# Binder design review: a 69-residue minibinder against FliJ

The target is the flagellar export protein FliJ from an unclassified alphaproteobacterium; the sequence may be one domain of it.

Target sequence: MSMSQSRLRQHRWELDERRRFLAGLEALAARLRRDAQRLHWEIEEETGAGRSEQKTGVVYPIFVEPLLERRKKLERSIADIEAQIIEARETVATAEQELTLHEAAWANRGKGNAAAARRLRR

Starting design, the first parent sequence: MNERRRRLKKRRKRRAQRMQKAKKRLKDILEENGYSGDSDDAKELASEVRSIVESAASLLASVLAEEEE

This is the structural model for those sequences.
């Protein structure tokens, strides 16, 4: 097997790993958004009102504070994952383009010999 | 010639920094959301994050091996 074929296998493996990483991030983000929805309804249930905390001036209910802190952390985690998804999508697109170029170069190895012979002119 | 090496070095550095950043943020997310190991949702989240961290570690190893060229 040639070294070019070994590089093609390496690039394909790297693309698969990058796709797996992206898919994992997307699944995690979907999971965290679902958790945030549940937490939102738990907070609404505990406050008994669906009113905005900012509008009513929060009465200090001790049992709600841990839920509010968890919501802030969860929303921050979602924002972090969404930013990573954007970067991972770009990385996957770049790896796909690189693999396509390597596959084309591999397929053209015999054709390159014909081009080199034409350059020699005899 | 010098320009090509400089571009490759900067690309390698950006890749390593991005992977380190991703690992750190995923570890932070695991810490922040894994505090209550009681719920099934927390256990599933920890498993999902661990799988992503392992995939990131594999990608980092691949990037470092590429730099050995």
């Amino acid at each position: 097997m040639s070294m070019s074929q070994s590089r093609l296998r390496q690039h394909r493996w790297e693309l698969d790993e990058r796709r797996r990483f992206l898919a994992g991030l997307e699944a995690l983000a979907a999971r965290l958004r679902r958790d945030a929805q549940r937490l939102h309804w738990e907070i609404e249930e505990e406050t008994g009102a669906g009113r905005s905390e900012q509008k009513t001036g929060v009465v200090y209910p001790i049992f709600v504070e841990p839920l509010l802190e968890r919501r802030k952390k969860l929303e921050r985690s979602i924002a972090d994952i969404e930013a990573q998804i954007i970067e991972a999508r770009e990385t996957v697109a770049t790896a796909e383009q690189e693999l396509t170029l390597h596959e084309a170069a591999w397929a053209n190895r015999g054709k390159g010999n014909a081009a080199a012979a034409r350059r020699l002119r005899r | 010639m010098n320009e090509r090496r400089r571009r490759l070095k900067k690309r390698r550095k950006r890749r390593a920094q991005r992977m380190q950043k991703a690992k750190k943020r995923l570890k932070d997310i695991l810490e922040e959301n894994g505090y209550s190991g009681d719920s099934d949702d927390a256990k599933e989240l920890a498993s999902e994050v661990r799988s992503i961290v392992e995939s990131a570690a594999s990608l980092l190893a691949s990037v470092l091996a590429e730099e050995e060229e």

Both the structures and the binding effects described here were computed from models, and none has been tested in the laboratory.

## 1. D to T at position 41

This replacement, at a helix 2 position of the binder, gave a better predicted binder than the parent sequence, and it was carried forward. D41 had formed a salt bridge with target R31, and its backbone had hydrogen-bonded to the same residue. T41 only grazed R31, and binder E32 also lost a salt bridge with target R76. The contacts alone do not explain the gain. Perhaps the acid at 41 was dispensable because binder E44 and E48 also paired with R31.

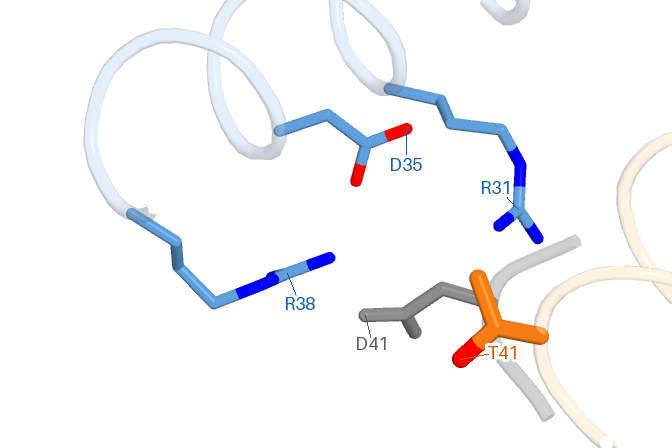
D41T in close-up, with the old side chain in gray, the new one in orange and target residues R31, D35 and R38 in blue. Here and below, any dashes link polar atoms that lie close in one sampled model; the discussion ignores those that don't recur across predictions.

## 2. E to M at position 32 and L to T at position 59

Made together, these replacements gave a far poorer predicted binder, so the parent sequence stayed in place. In the parent, E32 on helix 1 lightly touched target K73 and S77, while L59 on helix 2 packed against target E17 and R18. Neither new side chain could be placed reliably. The first replacement removed a negative charge near a lysine, and the second swapped a greasy side chain for a smaller, more polar one. Either could have hurt, and the pair does not show which did.

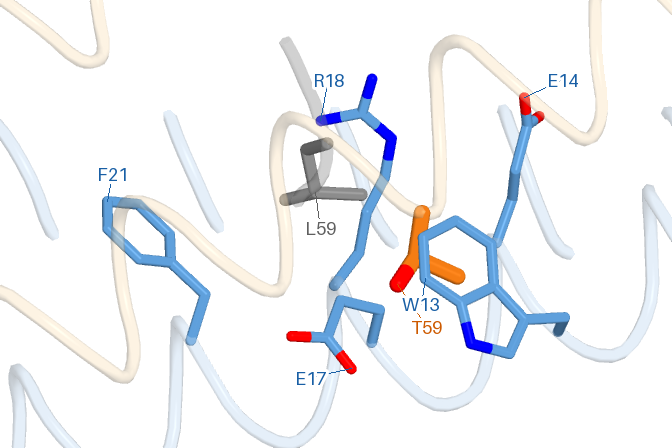
L59T laid onto the earlier design's pose, with target residues W13, E14, E17, R18 and F21.

## 3. A to L at position 22

The leucine design was a poorer predicted binder than its parent and was set aside. A22, on helix 1, had made only slight contact with target Q84. L22 packed against target F21 instead, and binder E44 gained packing on target R31. On contacts alone this looked like an improvement, so they do not account for the result. One possible reason is that the added bulk cost more in fit than the new packing returned.

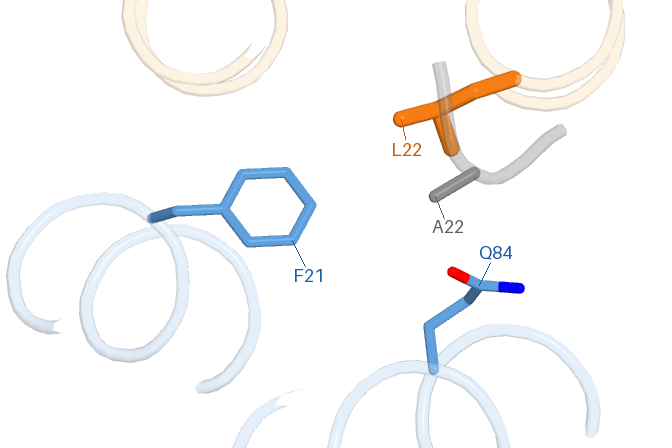
A22L in close-up, with target residues F21 and Q84.

## 4. R to K at position 15

Here the prediction was essentially unchanged, and the parent sequence was kept. R15, on helix 1, sat close to target R18, a pairing of like charges. K15 held no steady contact with the target. Since lysine keeps the positive charge, the replacement probably left the local electrostatics much as they were.

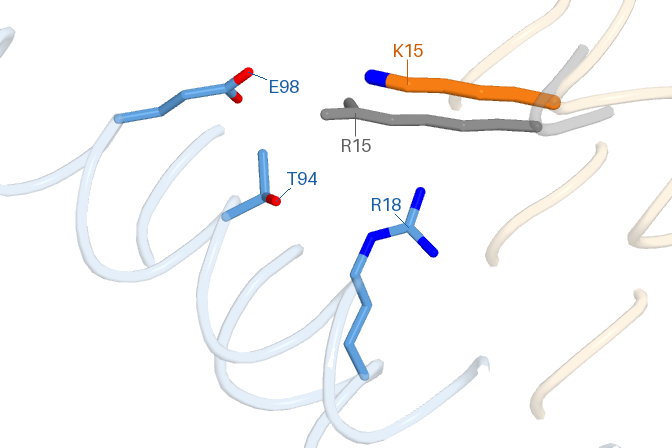
R15K in close-up, with target residues R18, T94 and E98.

## 5. A to E at position 22

Glutamate at this helix 1 position made a far poorer predicted binder, and the parent sequence stayed. The parent's A22 had little contact to lose, just a light touch on target Q84, and the model gave no trustworthy position for E22. Leucine had also done poorly here, though less severely. Together the two results suggest that the site favors a small side chain, and that a charge may be harder to accommodate than greasy bulk.

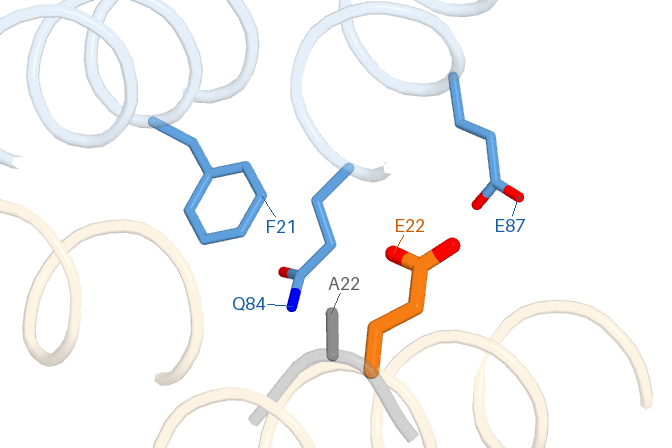
A22E in close-up, with target residues F21, Q84 and E87.

## 6. E to R at position 66

The arginine design was a poorer predicted binder and was not adopted. E66, near the end of helix 2, lay close to target E14, so two negative charges faced each other. R66 turned that clash into a salt bridge, and binder S62 gained packing on E14. Charge matching would have argued for this replacement, yet the prediction went the other way, and the contacts offer no explanation.

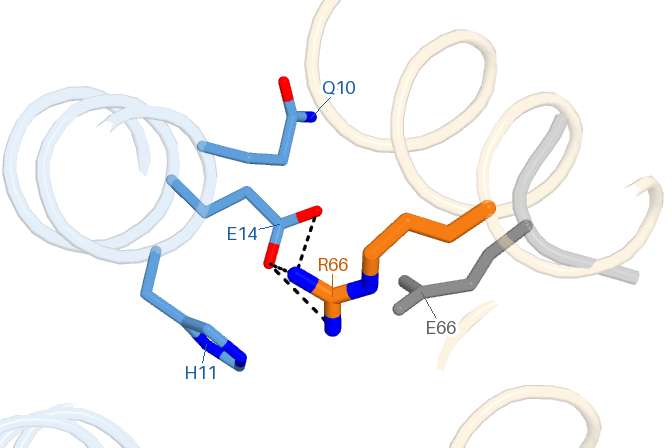
E66R in close-up, with target residues Q10, H11 and E14.

## 7. E to D at position 44

Shortening this helix 2 acid produced a poorer predicted binder, and the parent sequence was retained. E44 had formed a salt bridge with target R31, whereas D44 merely brushed against it. Both side chains carry a negative charge, but aspartate is shorter, so lost reach is a likely reason.

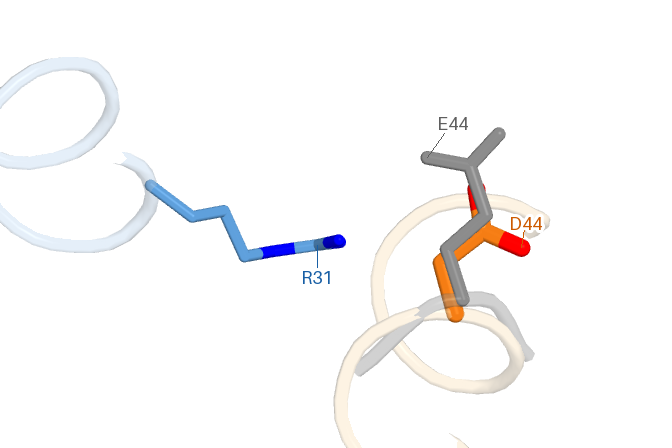
E44D in close-up, with target residue R31.

## 8. R to M at position 15

With methionine on helix 1 in place of arginine, the design was a better predicted binder, and it became the new parent sequence. R15 had placed its positive charge near target R18. M15 touched R18 only lightly, and binder L59 lost its packing on target E17. Relief from like-charge repulsion is a plausible cause. It also fits the lysine result, where the charge remained and the prediction barely moved.

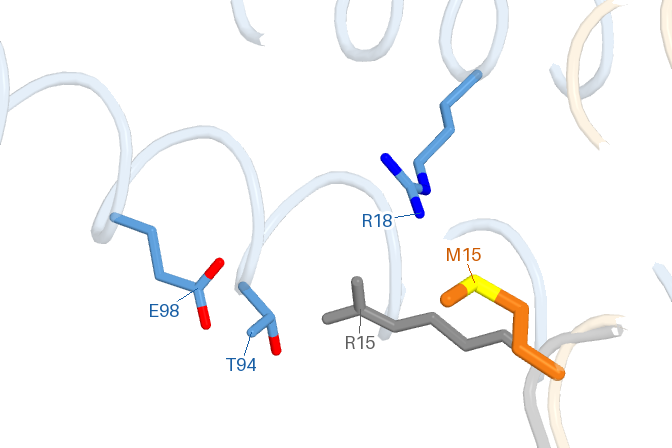
R15M in close-up, with target residues R18, T94 and E98.

## 9. I to A at position 29

This helix 1 replacement gave a far poorer predicted binder, leaving the parent sequence unchanged. I29 had packed against target S77 and I81. A29 had no dependable modeled position. Alanine is still nonpolar but much smaller, so the loss of greasy surface beside I81 probably mattered.

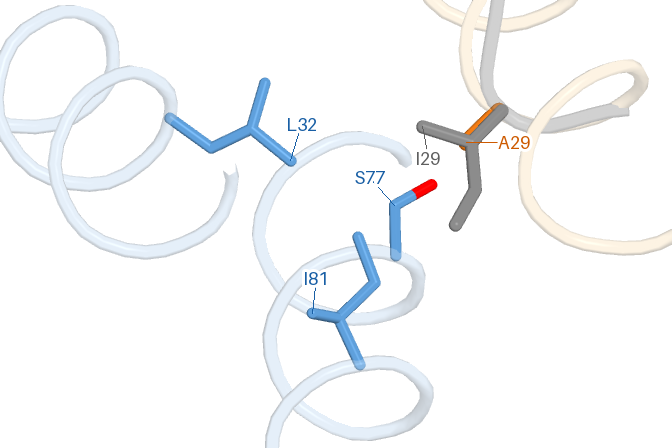
I29A in close-up, with target residues L32, S77 and I81.

## 10. S to Q at position 62

The glutamine design was a far poorer predicted binder and was dropped. S62, on helix 2, had hydrogen-bonded to target Q10 and E14 and packed against target W13. Q62 kept only a faint contact with W13. Elsewhere, binder R25 gained a salt bridge with target D80 and binder I29 gained packing on it, but binder R5 came close to the like-charged R7 of the target. The larger polar side chain apparently could not stand in for the compact serine.

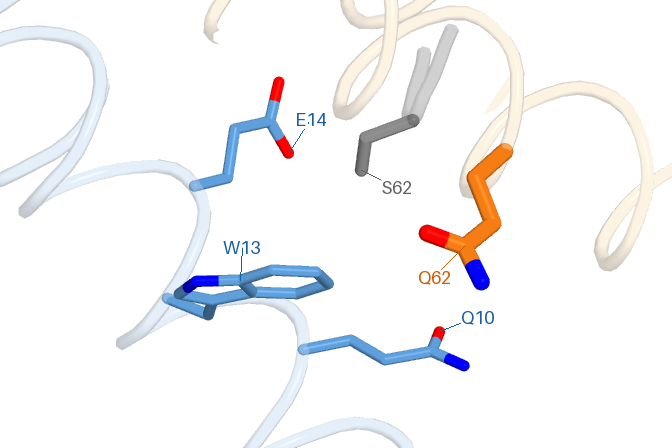
S62Q in close-up, with target residues Q10, W13 and E14.

## 11. I to S at position 29 and N to I at position 33

This pair on helix 1 gave a far poorer predicted binder, and the parent sequence was kept. I29 had packed on target S77 and I81, and N33 had hydrogen-bonded to S77. Neither replacement could be positioned with confidence. The two changes reversed the local chemistry: a polar side chain took the greasy site, and a greasy one took the polar site. The earlier alanine result suggests that losing I29 was harmful by itself, but the share due to N33I remains unknown.

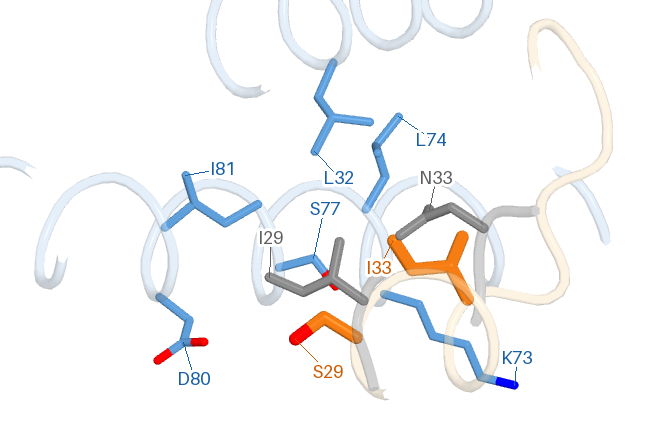
I29S and N33I in close-up, with target residues L32, K73, L74, S77, D80 and I81.

## 12. L to E at position 45

Glutamate here made a far poorer predicted binder, so the parent sequence stood. L45, on helix 2, had lightly touched target L28 and R31, and E45 had no reliable placement. Although R31 might have offered the acid a partner, a charged side chain beside greasy L28 was probably a poor match.

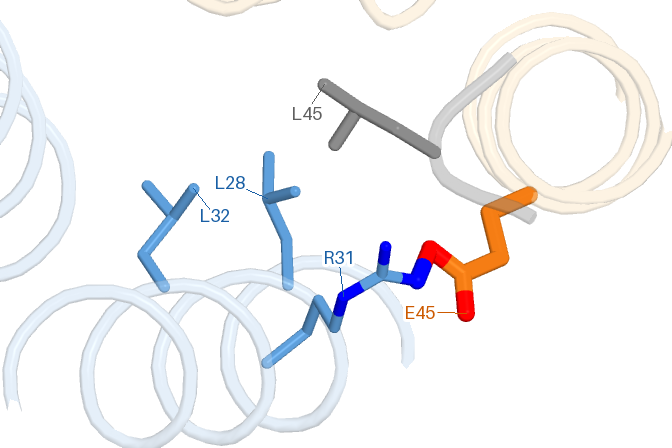
L45E in close-up, with target residues L28, R31 and L32.

## 13. R to M at position 11 and E to R at position 44

The double replacement resulted in a far poorer predicted binder and was not carried forward. R11, on helix 1, had formed a salt bridge with target E98, and E44, on helix 2, had formed one with target R31. Neither new side chain had a trustworthy position. M11 could no longer pair with E98 by charge, and R44 set a positive charge opposite another. These losses probably contributed, but the pair does not separate them.

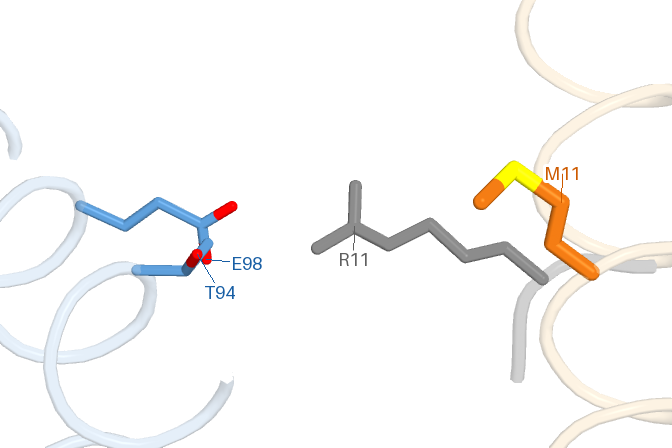
R11M laid onto the earlier design's pose, with target residues T94 and E98.

## 14. M to F at position 15

Phenylalanine gave a poorer predicted binder than the methionine parent, which was kept. M15 had only grazed target R18, while F15 packed against it. Binder L59 and E66 gained packing on target E17 and Q10, respectively. In exchange, binder S58 lost its packing on target W13, and S62 lost its hydrogen bond to Q10. The aromatic ring may have been too bulky here, though the mixed contacts do not settle the matter.

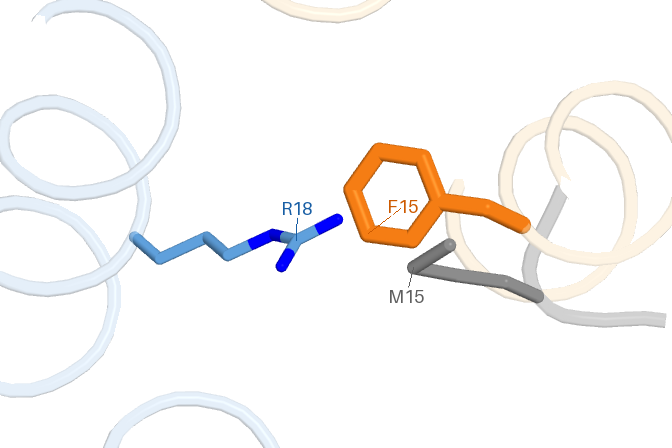
M15F in close-up, with target residue R18.

## 15. R to V at position 25 and L to F at position 45

Together these replacements gave a far better predicted binder, which became the parent sequence. On helix 1, R25 had only skimmed target D80 and Q84, whereas V25 packed against both. On helix 2, L45 had touched target L28 and R31 lightly, and F45 packed on both as well as on L32. Binder M15 gained packing on target T91, and binder R18 gained a salt bridge with E90 and a hydrogen bond to T91. Some contacts disappeared: binder R12 with E14, E48 with R31, and S55 with E17. Greater nonpolar packing is a reasonable explanation, but the credit cannot be divided between the two.

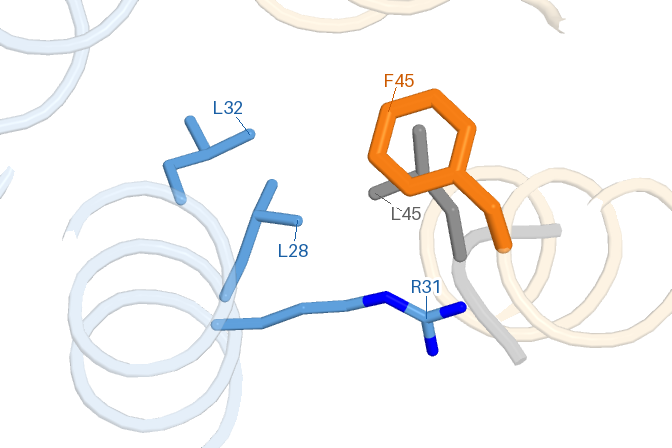
L45F in close-up, with target residues L28, R31 and L32.

## 16. N to Y at position 33

The tyrosine design was a poorer predicted binder, and the parent sequence was retained. N33, on helix 1, had hydrogen-bonded to target R70 and S77 and packed on R70. Y33 instead packed on target L74 and hydrogen-bonded to its backbone, while binder E48 lost packing on L28. The larger aromatic side chain seems not to have made up for the polar contacts of asparagine.

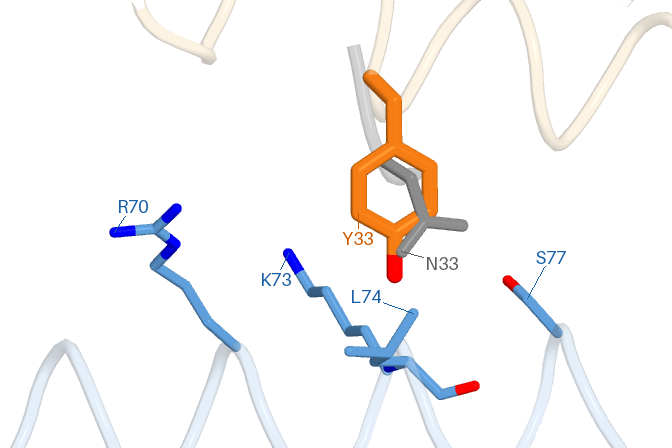
N33Y in close-up, with target residues R70, K73, L74 and S77.

## The best design

The best design carried D41T, R15M, R25V and L45F, and was a far better predicted binder than the starting design.

Best design: MNERRRRLKKRRKRMAQRMQKAKKVLKDILEENGYSGDSDTAKEFASEVRSIVESAASLLASVLAEEEE

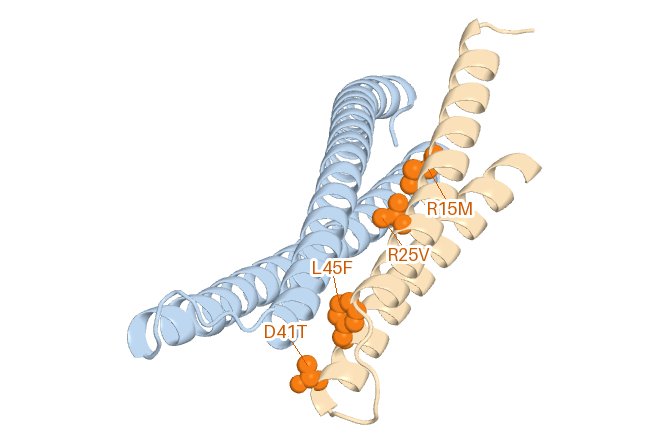
The whole modeled complex, with the target in pale blue, the binder in pale orange and the side chains that differ from the start as orange spheres.

## What this target wants from a binder

The predictions favored a greasy core along both binder helices. I29 was the clearest anchor, facing target S77 and I81, and losing its bulk was costly. Position 45 called for a nonpolar side chain: glutamate failed there, while phenylalanine succeeded alongside R25V. In the final model, I52, V49, A56 and L59 also covered the target's F21 and L28 region, although only L59 was varied, and only as part of a pair.

Polar and charged contacts framed that core. N33 was favored over tyrosine, and S62 over glutamine. E44 was favored over the shorter aspartate, even though it made no notable contact in the final model. R11 paired with target E98, but its value was never isolated.

The predictions warned against bulk or charge at A22, and against positive charge at position 15, where methionine also outperformed phenylalanine. They did not reward every apparent improvement. Arginine at 66 gained a salt bridge and still ranked lower, while threonine at 41 gave one up and ranked higher. A new contact was therefore best treated as a clue to be weighed against fit and the rest of the interface.